The starting design was a 94-residue minibinder that sat with its third and fourth helices against a largely helical surface of a bacterial HTH marR-type domain-containing protein. Every structure and outcome here was computed; none came from an assay.

Target sequence: MKEDEIEKDASRLANLTFTLLSTCQQKESILAEQYGLTQAEFRCLKLFEKKETVNNKTIAKRMNLSASRLTRIIDGLVAKGYTEREINPSDRRNMDVTLSKKGAQLVQKLDHAYVNIHKELLENIELSQHKPLIYAMTNLLGAMEKWLAK

Starting design: SEAALRKVEANILATKAVKALAFAGDKEGAKRTLDYLIANVDDKRARGFSEYFKRLVEAAPGPVDENAIDDFEDNMLFILNNEEFMARLELASQ

Predicted starting complex, target first:
Amino acid sequence: MKEDEIEKDASRLANLTFTLLSTCQQKESILAEQYGLTQAEFRCLKLFEKKETVNNKTIAKRMNLSASRLTRIIDGLVAKGYTEREINPSDRRNMDVTLSKKGAQLVQKLDHAYVNIHKELLENIELSQHKPLIYAMTNLLGAMEKWLAK
Amino acid sequence: SEAALRKVEANILATKAVKALAFAGDKEGAKRTLDYLIANVDDKRARGFSEYFKRLVEAAPGPVDENAIDDFEDNMLFILNNEEFMARLELASQ
């Protein structure tokens, strides 16, 4: 009874989260293209939302990247003039990636575009459901954070 | 079913082949393999990624951006690896 209903809800949640993630990948690809970015470059720039500098190890961890993939992504952003790298003279595997002025302006534009897409999504959802949706998502993220902290 | 598993395995191999061909600069080989994927993937989003990447290969004046090639593979394998896992679970339950 109670366990059977929990298993059904768990299965529904697993399918919803998988589908949401794959749909978000499509959304990221579309947005990145509008700004002349690869999807990976877009994701990397999103890590800078409120910072001017992010360490390479932080980028690799958050994006689950190999060293070679990270190097190509940063090279692409440097070539486009959006970031600069500063290698630690004491440890060449450790570097800080800093937004250029052009990069900081782009991140600001990306932040606005990202919010605007979510405004458009909310326009297709009943107003009375906006806050319940945000509460449900917040609760799910909190539960996931507790699970990962074990 | 074994047929479903073999189909997913072929799509995974085709995805990896697109990456290898694109990295090697063989745009015609990559496009032919993308045509195979467009015709054979079941998932609407996987088909969309294949169609988008085909247009990107067609539009590139020179080598395809390596980050875009990696993006294509990542997006496709996220979907296809799940399909493979589900197909293997189904067979194991037989």

Binder helix 3 presented Arg45, Phe49 and Tyr52 to the target stretch from Ser22 to Glu33. Helix 4 began with an acidic, polar face turned toward target Thr38 to Ala40 and Arg69 to Ile73. Further along, binder Phe78 lay against target Phe18, Leu21, Ser22 and Gln25. Each trial made one mutation in the parent sequence, meaning the best binder up to that point.

Trial 1, p.Phe49His, changed a binder ring that rested on target Gln25 and Gln26. In this binder, the mutation reduced predicted binding. The variant could not be placed reliably on the target, so its contacts were unknown. The smaller, more polar histidine probably covered the glutamine side chains less well.

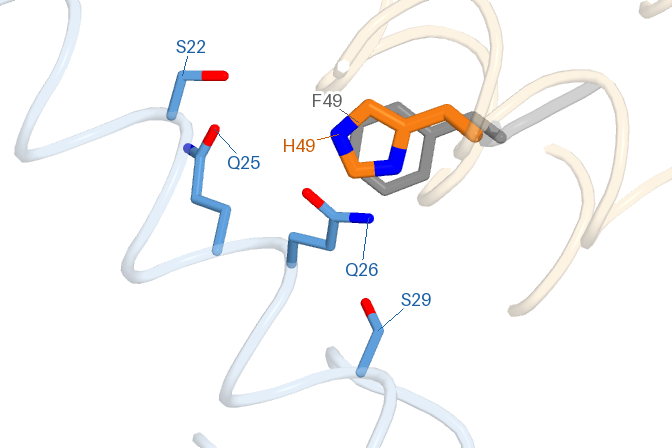
Close-up of p.Phe49His, with the old side chain in gray, the new one in orange, and target Ser22, Gln25, Gln26 and Ser29 in blue. The close-ups each come from a single predicted structure, whose polar contacts are dashed; some don't hold up in repeat predictions, and the text doesn't count them.

Trial 2 was p.Asn67Asp. Binder Asn67 nestled against target Thr38, Arg72 and Ile73 and hydrogen-bonded to the Arg72 backbone. Predicted binding moved sharply downward, and no dependable pose emerged. Aspartate has nearly the same shape but lacks the amide's hydrogen-bond donor, so it may have lost the backbone bond while putting a charge in a confined space.

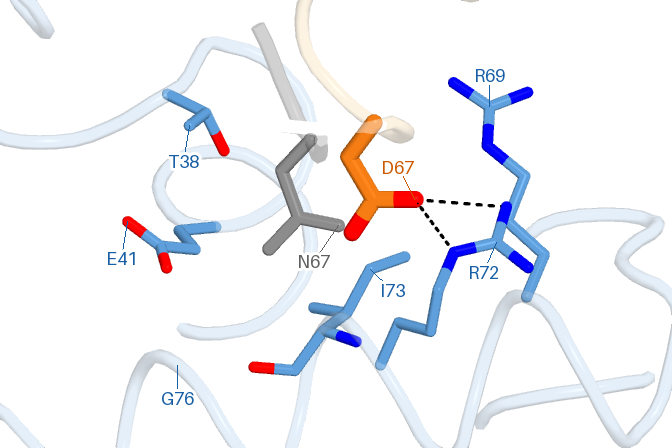
The p.Asn67Asp site among target Thr38, Glu41, Arg69, Arg72, Ile73 and Gly76.

Trial 3, p.Glu66Leu, replaced a binder glutamate that lay along target Arg72 and formed a salt bridge with it. Following this mutation, the binder was predicted to bind more weakly. Its placement was uncertain, but leucine cannot pair with a charge, and any hydrophobic contact presumably failed to compensate.

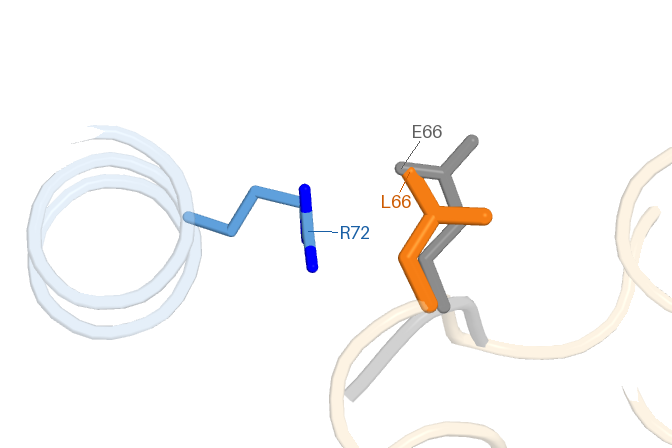
Close-up of p.Glu66Leu beside target Arg72.

In trial 4, p.Asp74Lys reversed the charge of a binder residue salt-bridged to target Arg69. Compared with the parent sequence, it produced much looser modelled binding. No trustworthy complex resulted; most likely an attraction to the arginine had become a repulsion.

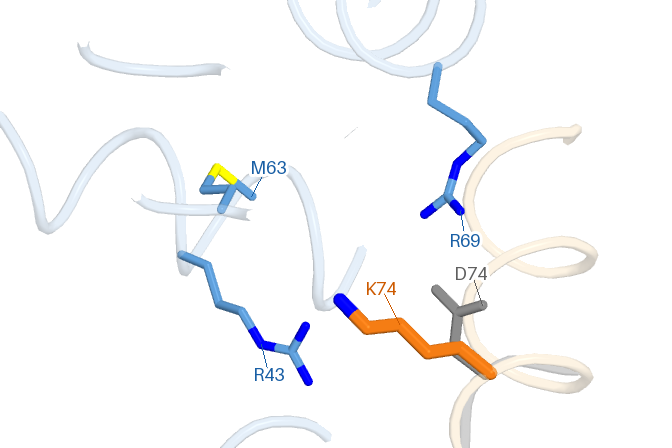
The p.Asp74Lys variant laid onto the parent's pose, with target Arg43, Met63 and Arg69.

Trial 5, p.Asp43Ser, altered a binder loop residue with no consistent target contact. The mutation lowered predicted binding and left the binder's position in doubt. The contacts did not explain this, though the aspartate might have helped organize the approach to helix 3.

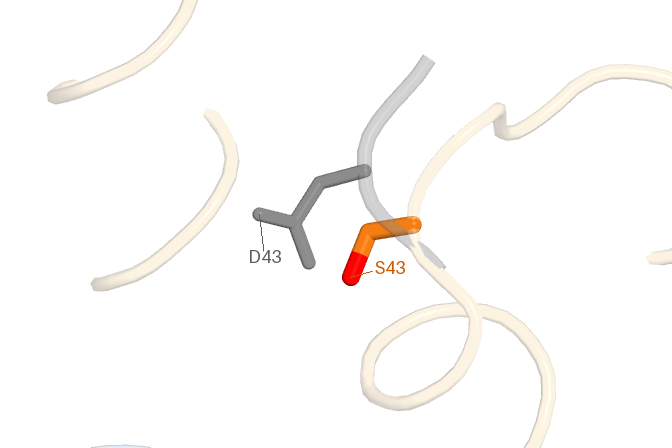
Close-up of p.Asp43Ser, with no target residue near enough to be drawn.

Trial 6 was p.Ala68Thr, at a helix 4 alanine that only grazed target Thr38. The direction of computed binding was downward, and the new contacts could not be established. Threonine is bulkier and branched at its beta carbon, so it may have suited the helix less well.

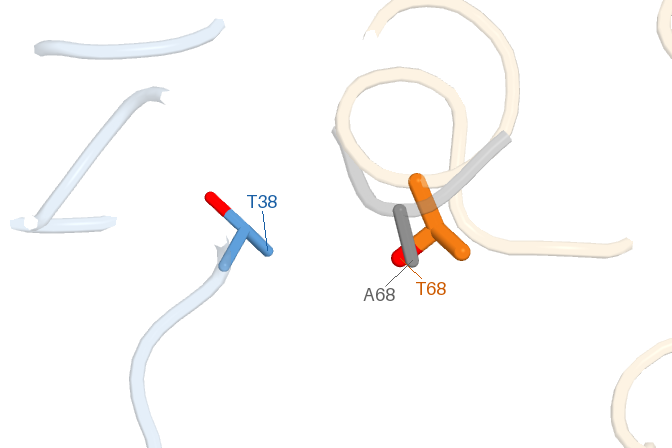
The p.Ala68Thr site next to target Thr38.

Trial 7, p.Ala68Gly, removed the same binder methyl group near target Thr38. With glycine there, the binder was expected to bind far more weakly, and its pose was again unresolved. Since both a larger and a smaller residue did worse, alanine's strong helix preference seemed a likelier explanation than its marginal contact.

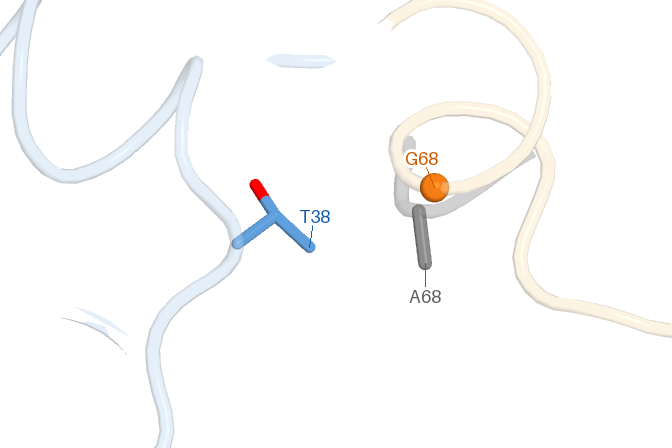
The p.Ala68Gly site next to target Thr38.

Trial 8, p.Asp70Arg, changed a binder aspartate that leaned on target Arg69 and formed salt bridges to both Arg69 and Arg72. Relative to the parent sequence, it gave much looser predicted binding. There was no reliable arrangement to inspect, but another arginine facing that pair would probably be repelled, echoing the charge reversal at binder position 74.

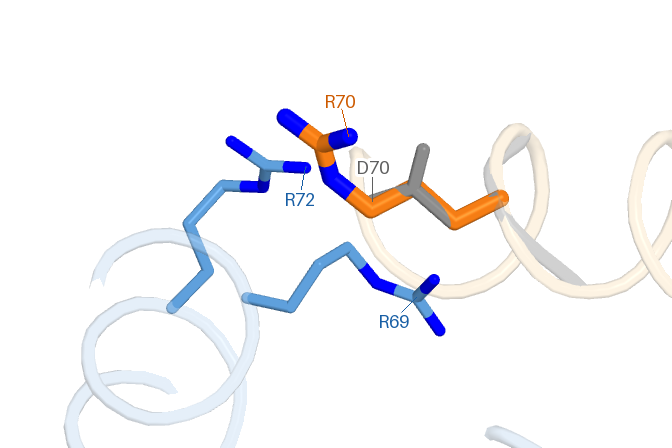
The p.Asp70Arg variant laid onto the parent's pose, with target Arg69 and Arg72.

Trial 9 was p.Arg45Leu. Binder Arg45 touched target Ser22 and Gln26 and hydrogen-bonded to the serine. In this binder, the mutation did not appreciably alter predicted binding, and it was not kept. Leucine still touched both residues without the hydrogen bond, suggesting that arginine's charge and bond had brought little net benefit.

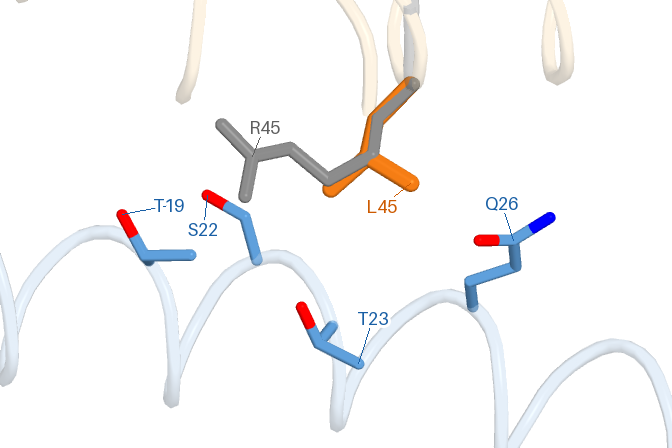
Close-up of p.Arg45Leu with target Thr19, Ser22, Thr23 and Gln26.

Trial 10, p.Asn82Leu, replaced a helix 4 asparagine lying against target Phe18. Computed binding went steeply downward, with no well-defined complex. Leucine would ordinarily be a reasonable neighbour for an aromatic ring, so the contacts offered no explanation; added hydrophobicity was apparently not enough here.

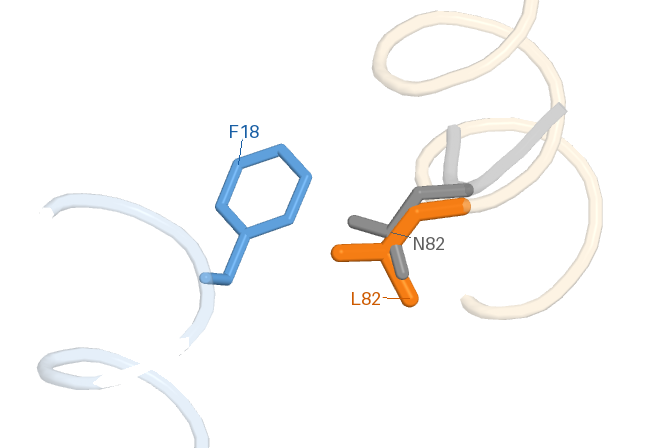
The p.Asn82Leu site beside target Phe18.

Trial 11, p.Tyr52Arg, changed a binder tyrosine that rested on target Glu33. Following this mutation, the binder was predicted to bind more strongly, and the variant became the parent sequence. Arg52 formed a salt bridge with target Glu33, lay across Ser29 and Ile30, and hydrogen-bonded to both the side chain and backbone of Ser29. A long, positive hydrogen-bond donor probably matched this polar, acidic patch better than the ring had.

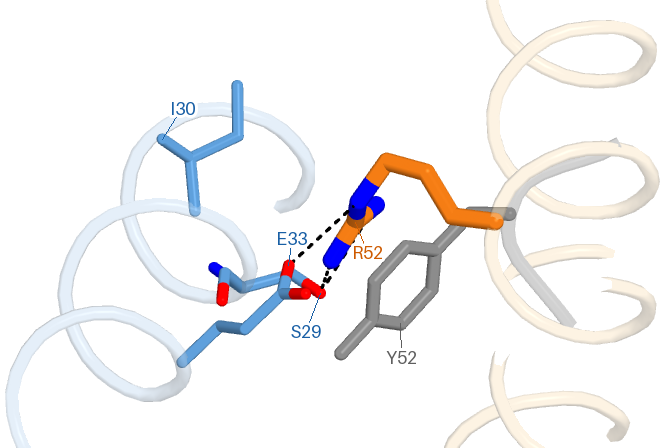
Close-up of p.Tyr52Arg with target Ser29, Ile30 and Glu33.

Trial 12, p.Asn82His, returned to the binder asparagine against target Phe18. Compared with the parent sequence, it produced tighter modelled binding and was carried forward with Arg52. His82 touched the same phenylalanine and gained no new partner. Perhaps its flat ring met Phe18 better while keeping a polarity that leucine lacked, although leucine had been tried in an earlier parent.

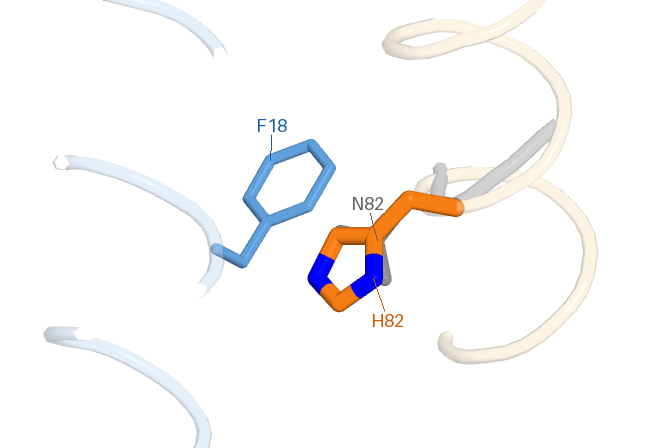
The p.Asn82His site beside target Phe18.

Trial 13 was p.Arg45Asn. In the current parent, binder Arg45 contacted target Ser22, Thr23 and Gln26, still hydrogen-bonding to Ser22. The mutation boosted predicted binding and joined the parent sequence. Asn45 hydrogen-bonded to target Ser22 and Thr23 and, through its own backbone, to Gln26, while binder Arg52 settled back against target Ser29. As leucine had been neutral here, the gain probably came from well-placed polar bonds more than from removing the arginine.

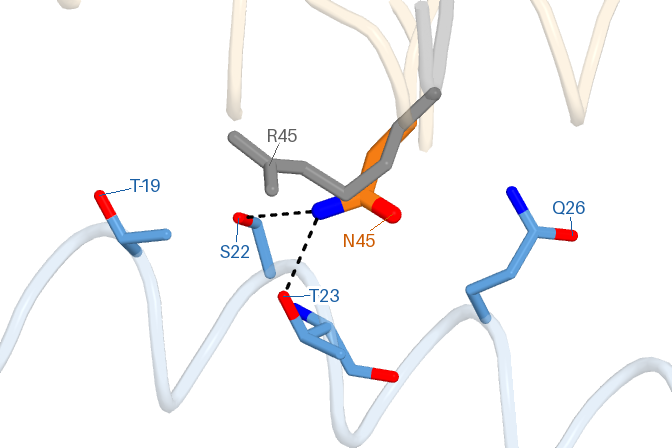
Close-up of p.Arg45Asn with target Thr19, Ser22, Thr23 and Gln26.

Trial 14, p.Arg52Thr, replaced the binder arginine that by then hydrogen-bonded to target Gln26 and Ser29, touched Ile30 and paired with Glu33. Predicted binding shifted downward, so arginine stayed. Threonine merely brushed target Gln26, Ser29 and Glu33, and was probably too short to engage them. Elsewhere, binder Arg55 picked up a salt bridge to target Glu33 and Asn45 leaned on target Thr23, but binder Glu66 and Phe78 lost their packing against target Arg72 and Gln25, respectively.

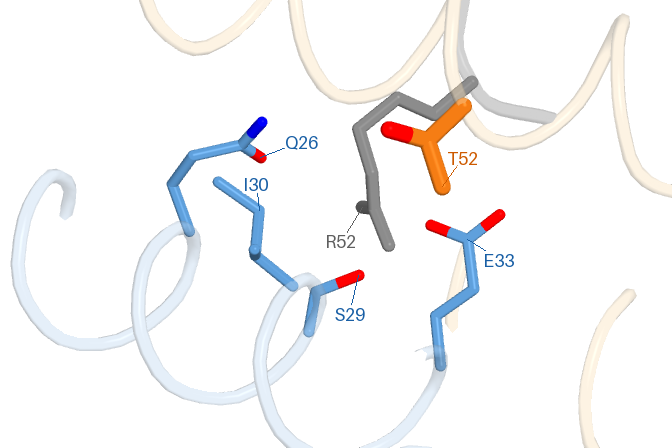
Close-up of p.Arg52Thr with target Gln26, Ser29, Ile30 and Glu33.

Trial 15, p.Asn67Tyr, revisited the binder asparagine lodged among target Thr38, Arg72 and Ile73 and bonded to the Arg72 backbone. After this mutation, the binder was expected to bind far more weakly, and it could not be positioned with confidence. The ring was probably too large for the site. Taken with the aspartate result, this suggested a need for both small size and a neutral hydrogen-bond donor.

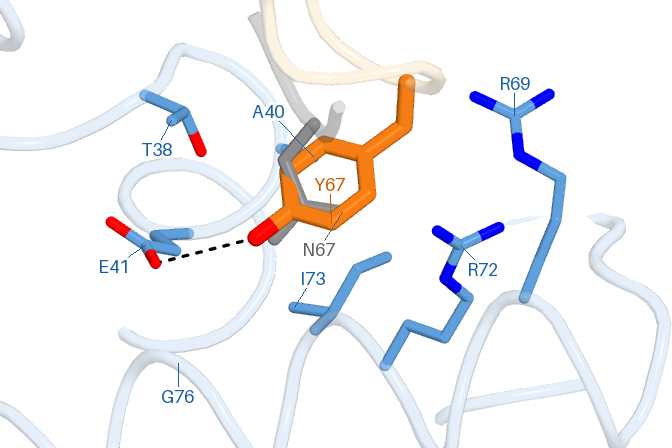
The p.Asn67Tyr site among target Thr38, Ala40, Glu41, Arg69, Arg72, Ile73 and Gly76.

Trial 16 was p.Asp71Thr. Binder Asp71 lay against target Gln39 and hydrogen-bonded to the backbone of Gln39 and Ala40. Set against the parent sequence, the mutation gave much looser computed binding. Threonine still touched Gln39 but lost the backbone bonds, probably because a short hydroxyl group could not stand in for a carboxylate facing backbone amides. Helix 3 gained contacts, Phe49 with target Ser29 and both Arg52 and Arg55 with target Glu33, while binder Arg52 lost its bond to the Ser29 backbone and Phe78 slipped off target Gln25.

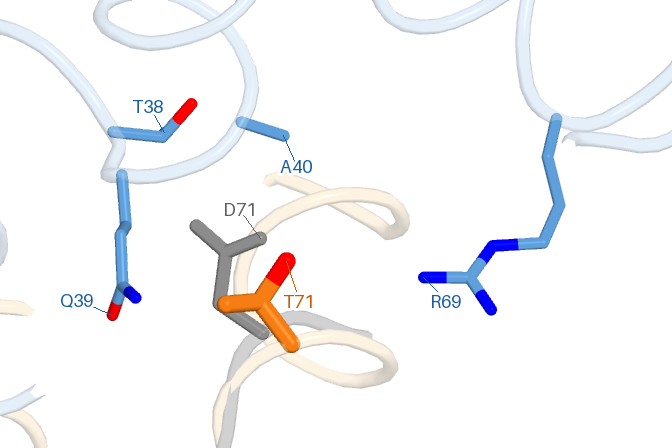
Close-up of p.Asp71Thr with target Thr38, Gln39, Ala40 and Arg69.

The best design in the series was that of trial 13, p.Arg45Asn + p.Tyr52Arg + p.Asn82His. Its predicted binding ranked far above that of the starting design, and its interface was modelled with confidence.

Final sequence: SEAALRKVEANILATKAVKALAFAGDKEGAKRTLDYLIANVDDKNARGFSERFKRLVEAAPGPVDENAIDDFEDNMLFILNHEEFMARLELASQ

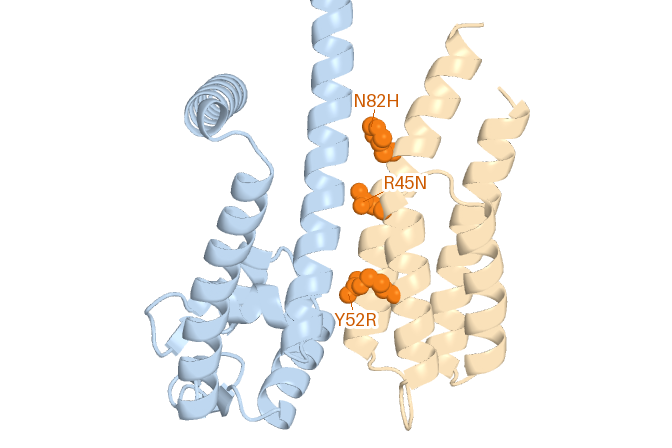
The whole final complex, with the target in pale blue, the binder in pale orange, and binder Asn45, Arg52 and His82 as orange spheres.

Against this target, the predictions favored an acidic face on binder helix 4, with Glu66, Asp70 and Asp74 meeting target Arg69 and Arg72. They also favored side chains that bond to the target backbone, a small neutral amide at 67 and a carboxylate at 71, with a helix-forming alanine at 68. Histidine was the best residue tried at 82, against target Phe18. On helix 3 they preferred a short polar amide at 45 for target Ser22 and Thr23, phenylalanine at 49 over target Gln25 and Gln26, and a long positive side chain at 52 reaching target Ser29 and Glu33. Binder Asn75, Phe78 and Ile79 also touched the target, and Asp65 sat near the like charge of target Glu41, but these positions went untested.

The changes to avoid, by these predictions, were above all positive charge at binder 70 or 74, an acid or a bulky ring at 67, glycine at 68, threonine at 71 and leucine at 82. Less costly but still unfavorable were histidine at 49, threonine at 52 or 68, leucine at 66 and serine in the loop at 43.